# Substitutions in an antibody Fv against an actinomycete helix-turn-helix protein

Target helix-turn-helix sequence: MNEQTGRPVLIFDAVAFDAAVKERGYETQADKAGFLGVSRASYSKVTRGLEQPSPKFIAAVLIKLSDPDSPDSLNRFFKAEIR

Starting Fv: VH: EVQLVESGGGLVQPGGSLRLSCAASGFTFRRNVMNWVRQAPGKGLEWVGEIYNQAGVDTTHYAESVKGRFTISRDDSKNSLYLQMNSLKTEDTAVYYCARIYLDYDSSGEGHVVLDPWGQGTTVTVSS VL: DIVMTQTPLSLSVTPGQPASISCKSSQSFLSEDEERFLNWVLQKPGQSPQRLIYEVSKRDSGVPDRFSGSGSGTDFTLKISRVEAEDVGVYYCMQDIETITFGQGTKLEIK

Binder residues carry H: (heavy) or L: (light) and are numbered sequentially along each chain. Target residues have no prefix.

The light chain meets a helix bearing Arg40, Ala41, Ser44 and Lys45, while the heavy chain covers Arg48 and Leu50 and reaches a strand at Ile11 and Phe12. All structures and binding effects here are computed, not measured. Each variant is compared with its parent, the best design so far.

## 1. L:Glu34 to Phe, L:Glu98 to His

Problem: Do these substitutions reduce the binder's predicted hold?

Solution: Yes, greatly. In the parent, both glutamates contact Arg40, L:Glu98 through a salt bridge. The variant cannot be placed reliably, but removing negative charge beside that arginine is a plausible cause.

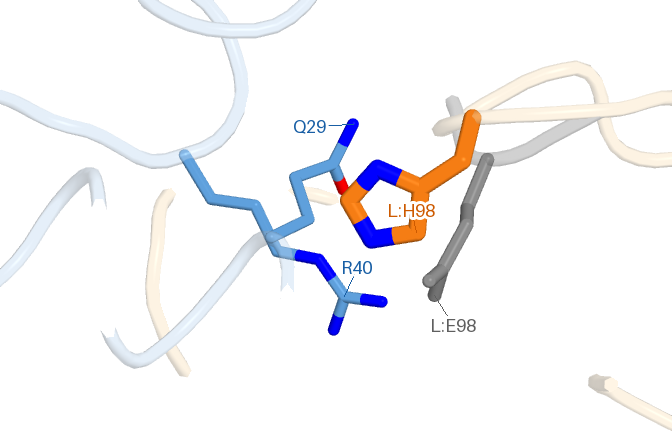
L:Glu98 (gray) to His (orange), overlaid on the parent's pose, with target Gln29 and Arg40 in blue. Each close-up shows one of several predicted models, with close polar atoms joined by dashes; the text follows the consensus of the predictions, so the two can differ.

## 2. H:Tyr52 to Asp, H:Tyr102 to Ala

Problem: Is complex formation favoured or disfavoured?

Solution: Disfavoured, by prediction. H:Tyr52 lies against Arg48, whereas H:Tyr102 only grazes Leu50. Losing the ring against the arginine may matter more, though the variant's pose is uncertain.

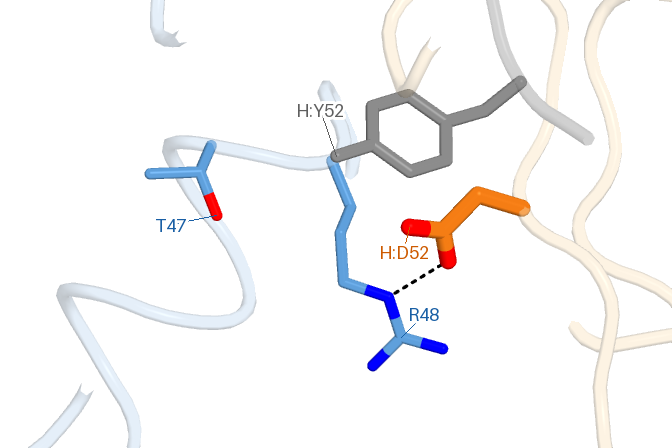
H:Tyr52 to Asp beside Thr47 and Arg48.

## 3. H:Ala55 to Tyr, L:Ile97 to Gln

Problem: Does this variant hold the target more tightly?

Solution: Seemingly not; its modelled grip loosens. H:Ala55 fits against Asp13 and Lys79, and L:Ile97 against Arg40 and Ala41. Crowding or lost nonpolar contact could be responsible, but no dependable structure shows which.

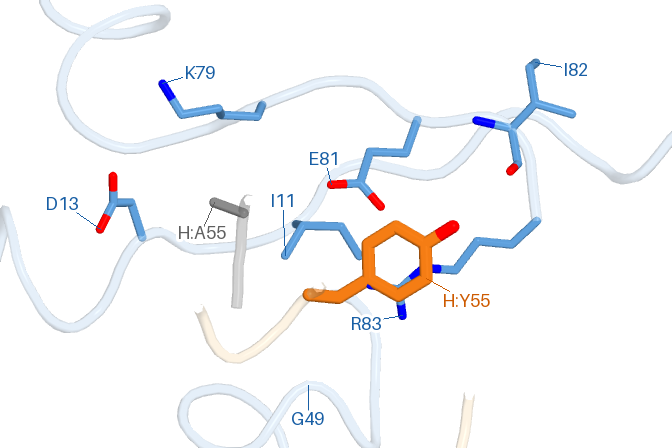
H:Ala55 to Tyr, overlaid on the parent's pose near Asp13 and Lys79.

## 4. H:Asn53 to Gln, H:Gln54 to Phe

Problem: Would this pair strengthen the grip?

Solution: No, it weakens the predicted grip. H:Asn53 hardly reaches the target, but H:Gln54 hydrogen-bonds to the backbone of Phe12, Val46, Thr47 and Gly49. A phenyl ring cannot make such bonds, a likely cost, although the new pose is unresolved.

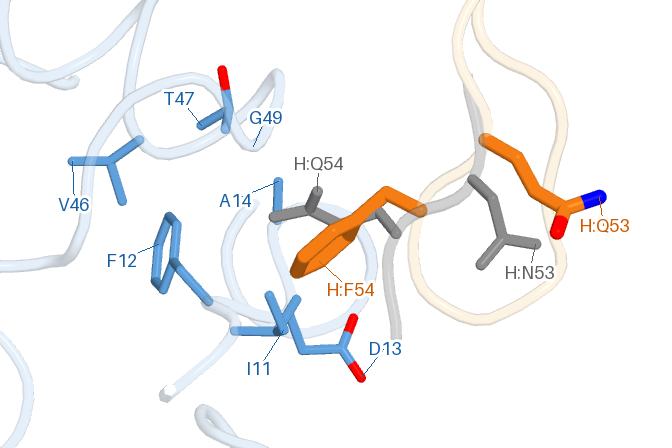
H:Gln54 to Phe and H:Asn53 to Gln, with Phe12, Val46 and Thr47.

## 5. H:Tyr52 to Glu, L:Glu34 to Phe

Problem: Does this make a better or a worse binder?

Solution: A far worse predicted binder. The original residues rest on Arg48 and Arg40 respectively, and no trustworthy pose emerges without them. Both acids tried at H:52 accompany losses, suggesting that charge cannot replace the ring, but neither is tested alone.

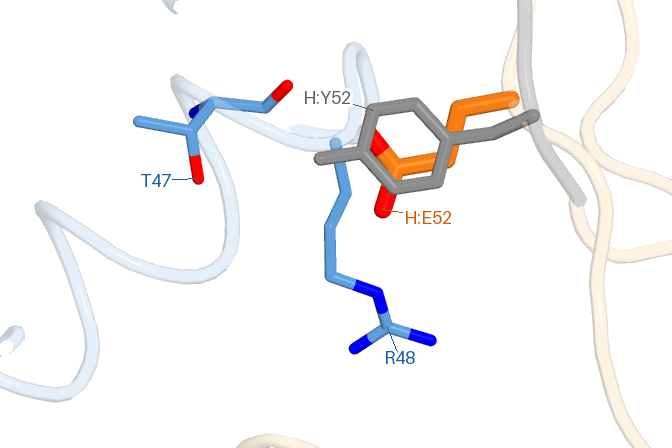
H:Tyr52 to Glu beside Thr47 and Arg48.

## 6. H:Tyr102 to Arg

Problem: Does this substitution reduce the hold?

Solution: No, the computed hold is essentially unaffected. Tyrosine and arginine both merely brush Leu50, so this side chain probably contributes little.

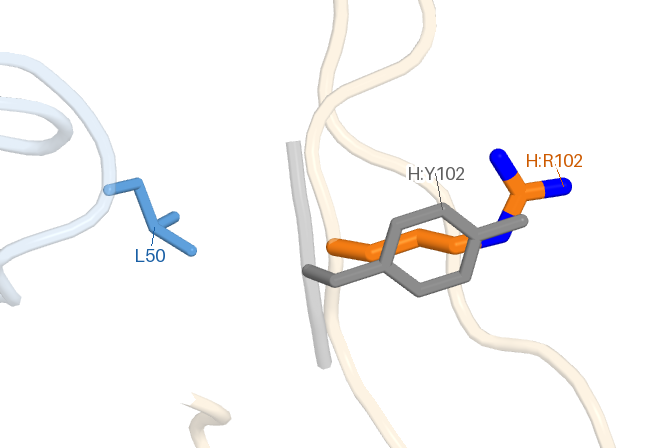
H:Tyr102 to Arg near Leu50.

## 7. H:Arg31 to Glu, L:Asp96 to Glu

Problem: Do these changes favour or disfavour the complex?

Solution: Neither; predicted binding is similar. H:Glu31 settles against Arg83, which the arginine scarcely reached, but forms no salt bridge. L:96 keeps its backbone hydrogen bond to Arg48, which may explain why either acid serves.

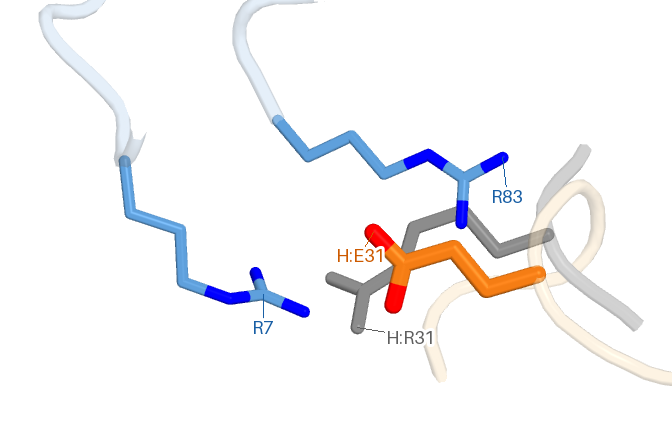
H:Arg31 to Glu with Arg7 and Arg83.

## 8. H:Gln54 to Tyr

Problem: Does the tyrosine variant hold on more tightly?

Solution: Seemingly not; its modelled grip stays similar. Tyrosine keeps hydrogen bonds to the Phe12 and Val46 backbone and lies along Thr47 to Gly49. The binder shifts, gaining a salt bridge from H:Glu50 to Arg48 but losing the H:Ala55 contacts, so gains and losses may cancel.

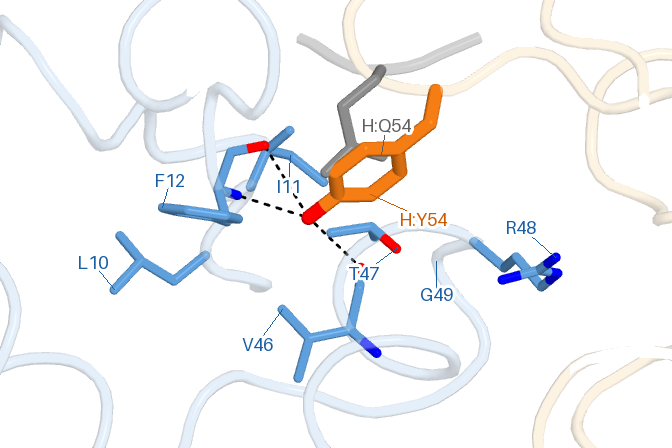
H:Gln54 to Tyr among Ile11, Phe12 and Val46 to Gly49.

## 9. H:Ile101 to Leu

Problem: Would this substitution strengthen the grip?

Solution: Yes, it strengthens predicted binding, and the variant becomes the parent. This CDR-H3 residue moves its contact from Leu50 to Arg48, and the L:Thr99 backbone gains a hydrogen bond to Arg48. Branching farther from the backbone may let leucine fit better here.

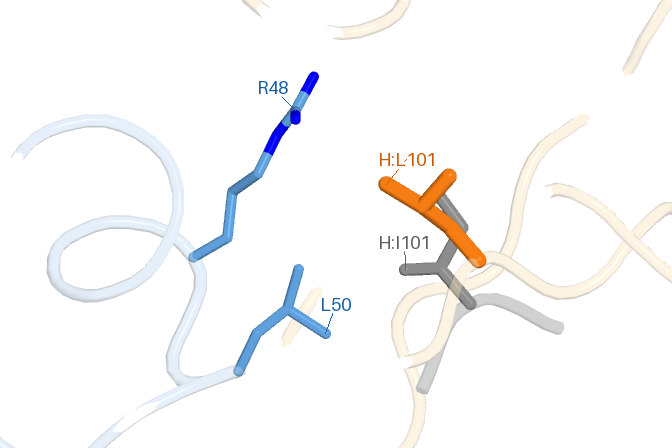
H:Ile101 to Leu beside Arg48 and Leu50.

## 10. H:Arg31 to Lys, L:Phe37 to Arg

Problem: Is the result a better or a worse binder?

Solution: A worse one, as modelled. H:31 touches Arg83 either way. L:Phe37 covers Ala41, Ser44 and Lys45; arginine keeps only Ala41, bonding to its backbone, and brings positive charge near Arg48. Repulsion plausibly contributes.

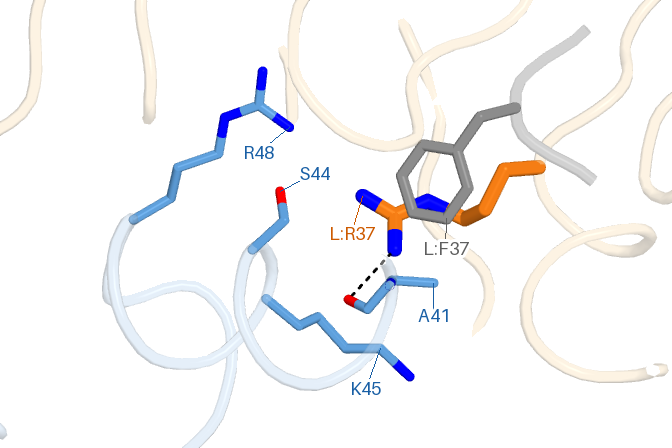
L:Phe37 to Arg with Ala41, Ser44, Lys45 and Arg48.

## 11. L:Glu34 to Trp, L:Ile97 to Glu

Problem: Does this pair reduce the binder's hold?

Solution: Yes, the predicted hold falls sharply. Both parent residues touch Arg40. Tryptophan finds no stable partner, L:Glu97 lies against Ala41, and the binder shifts, breaking the hydrogen bond from L:Gln27 to Arg40. Disengaging that arginine probably explains much of the loss.

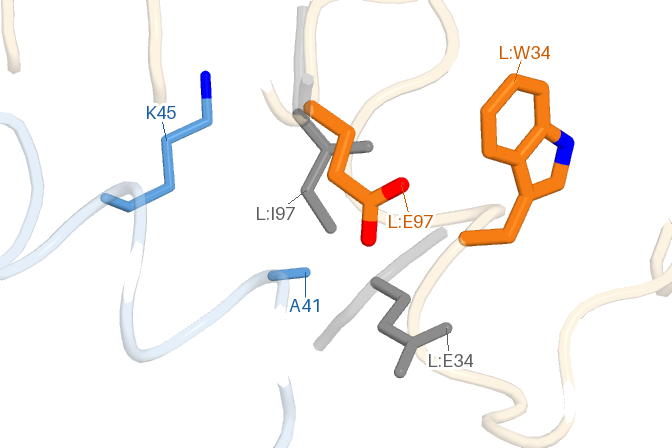
L:Ile97 to Glu and L:Glu34 to Trp near Ala41 and Lys45, with the parent overlaid on the new pose.

## 12. H:Gln54 to Asn, L:Phe37 to Thr

Problem: Is complex formation favoured or disfavoured?

Solution: Favoured in the prediction, and both substitutions carry forward. In the current parent, H:Gln54 bonds to the Thr47 backbone; the shorter asparagine adds bonds to the backbone of Phe12 and Ala14. Threonine gives up most of the ring's contact, while L:Asp96 gains a salt bridge to Arg48 and L:Asp33 a hydrogen bond to Ser39. Either substitution could drive the gain.

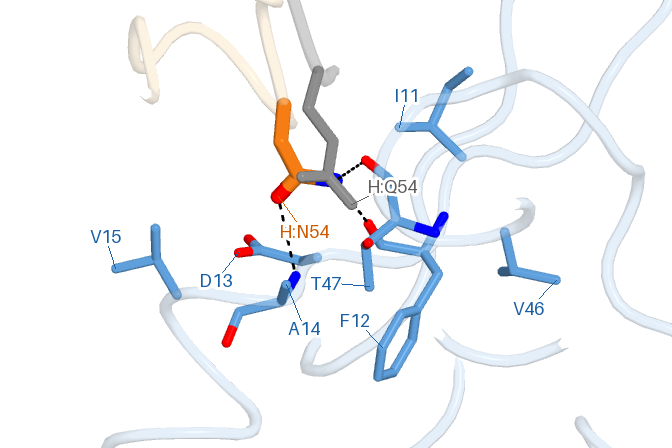
H:Gln54 to Asn with Phe12, Ala14 and Thr47.

## 13. H:Ala55 to Gln, L:Glu98 to Asp

Problem: Does this variant hold on more tightly?

Solution: Seemingly not; its computed grip loosens. H:Gln55 keeps Asp13 but loses Lys79. Aspartate seems too short to preserve the salt bridge from L:98 to Arg40, and the parent's bridge from L:Glu34 to Arg40 also disappears.

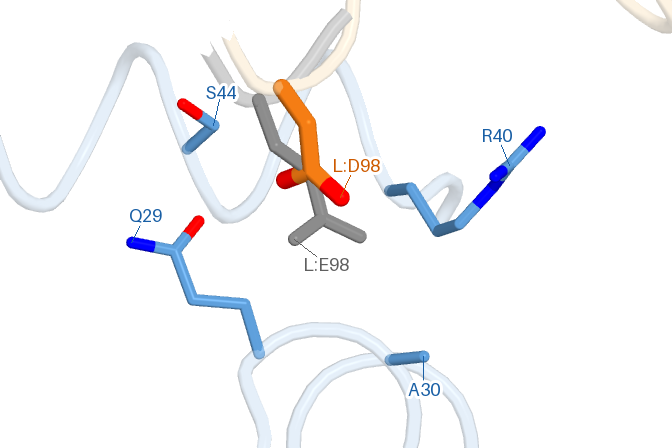
L:Glu98 to Asp near Gln29, Arg40 and Ser44.

## 14. H:Leu103 to Tyr, L:Glu98 to Ile

Problem: Would these substitutions strengthen binding?

Solution: No, they are expected to weaken it. Tyrosine largely loses leucine's contact with Leu50. Isoleucine still touches Arg40 but cannot form a salt bridge, again suggesting that charge matters at L:98.

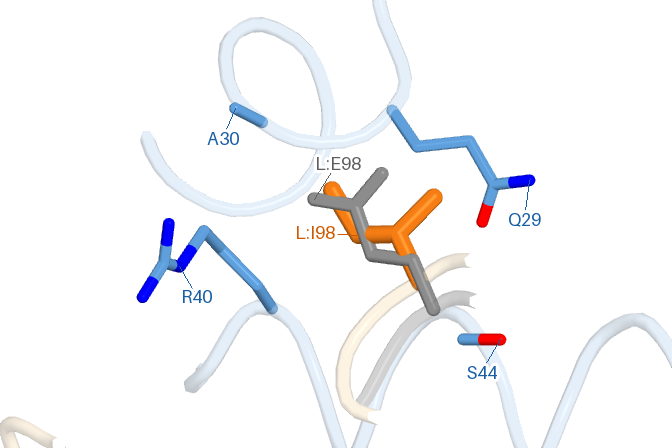
L:Glu98 to Ile near Gln29, Arg40 and Ser44.

## 15. L:Asp33 to Tyr, L:Ile97 to Leu

Problem: Do these changes give a better or a worse binder?

Solution: A worse predicted binder. Tyrosine trades the Ser39 hydrogen bond for one to Glu51, and leucine keeps Ala41 but leaves Arg40. Salt bridges from L:Glu34 to Arg40 and L:Asp96 to Arg48 vanish, perhaps outweighing the new contacts.

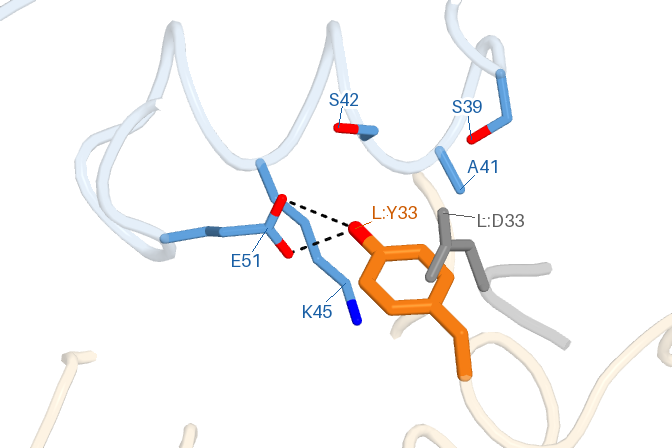
L:Asp33 to Tyr with Ser39, Ser42 and Glu51.

## 16. H:Leu103 to Arg, L:Glu34 to Asp

Problem: Does this pair reduce the hold?

Solution: No, the predicted hold becomes firmer, making this the parent. Arginine replaces nonpolar contact with Leu50 by a hydrogen bond to its backbone. Aspartate exchanges the Arg40 salt bridge for a bond to the Ala41 backbone, near the start of the helix, where exposed amides often suit short acids. The two contributions cannot be separated.

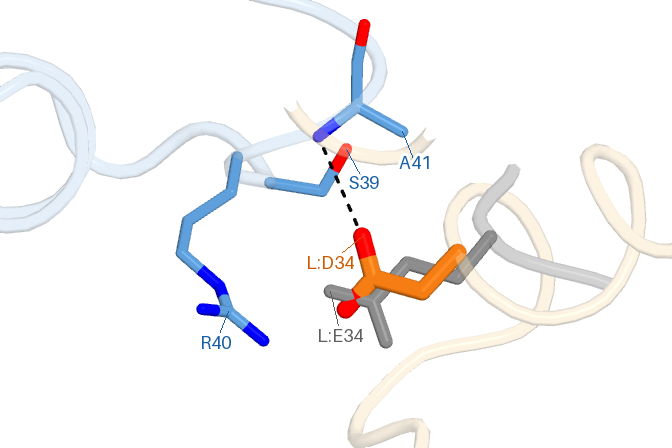
L:Glu34 to Asp beside Ser39, Arg40 and Ala41.

## 17. H:Leu101 to Ile, L:Asp33 to Thr

Problem: Do these substitutions favour or disfavour the complex?

Solution: They are predicted to disfavour it. Threonine loses aspartate's hydrogen bond to Ser39. Both isomers at H:101 touch Leu50, so those contacts explain little, though variant 9 suggests that reverting carries a cost.

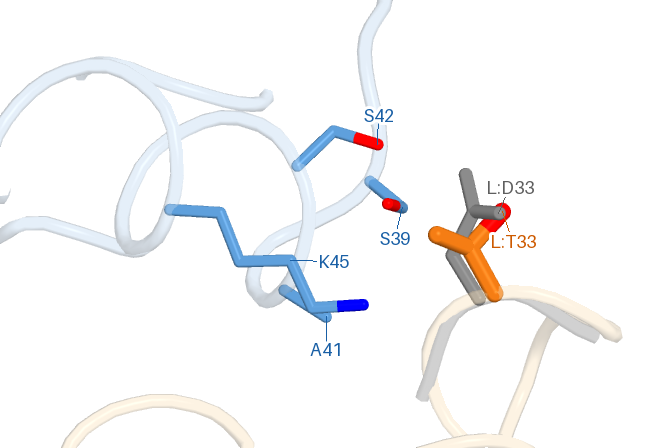
L:Asp33 to Thr near Ser39, Ala41 and Ser42.

## The best design and what the target wants

Variant 16 is best overall, with far better predicted binding than the start. It carries H:Asn54, H:Leu101, H:Arg103, L:Asp34 and L:Thr37.

Final Fv: VH: EVQLVESGGGLVQPGGSLRLSCAASGFTFRRNVMNWVRQAPGKGLEWVGEIYNNAGVDTTHYAESVKGRFTISRDDSKNSLYLQMNSLKTEDTAVYYCARLYRDYDSSGEGHVVLDPWGQGTTVTVSS VL: DIVMTQTPLSLSVTPGQPASISCKSSQSFLSEDDERTLNWVLQKPGQSPQRLIYEVSKRDSGVPDRFSGSGSGTDFTLKISRVEAEDVGVYYCMQDIETITFGQGTKLEIK

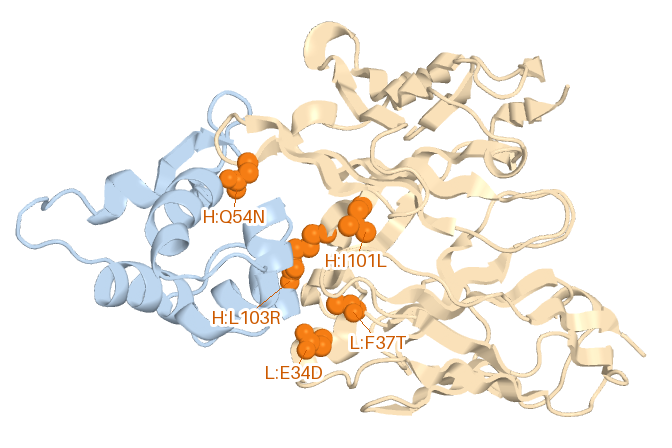
The final complex, with the target pale blue, the binder pale orange and the substituted side chains as orange spheres.

The predictions favour surrounding Arg40 and Arg48 with both acids and close packing. Arg40 takes the long acid L:Glu98, supported by L:Gln27 and L:Ile97. Arg48 takes H:Glu50, L:Asp96 and the H:Tyr52 ring. Next to it, Leu50 suits the aliphatic H:Val33, H:Leu101 and H:Val113; leucine at H:101 is the only gain shown by a lone substitution.

Around this core, the predictions favour hydrogen bonding: H:Asn54, H:Arg103 and L:Asp34 to the target's backbone, and L:Asp33 to Ser39.

They disfavour aromatics at L:34, shortening or neutralising L:Glu98, acids at H:52, larger residues at H:55, arginine at L:37, and the replacements tried for L:Asp33 and L:Ile97. These cautions all come from paired substitutions, so each remains an inference.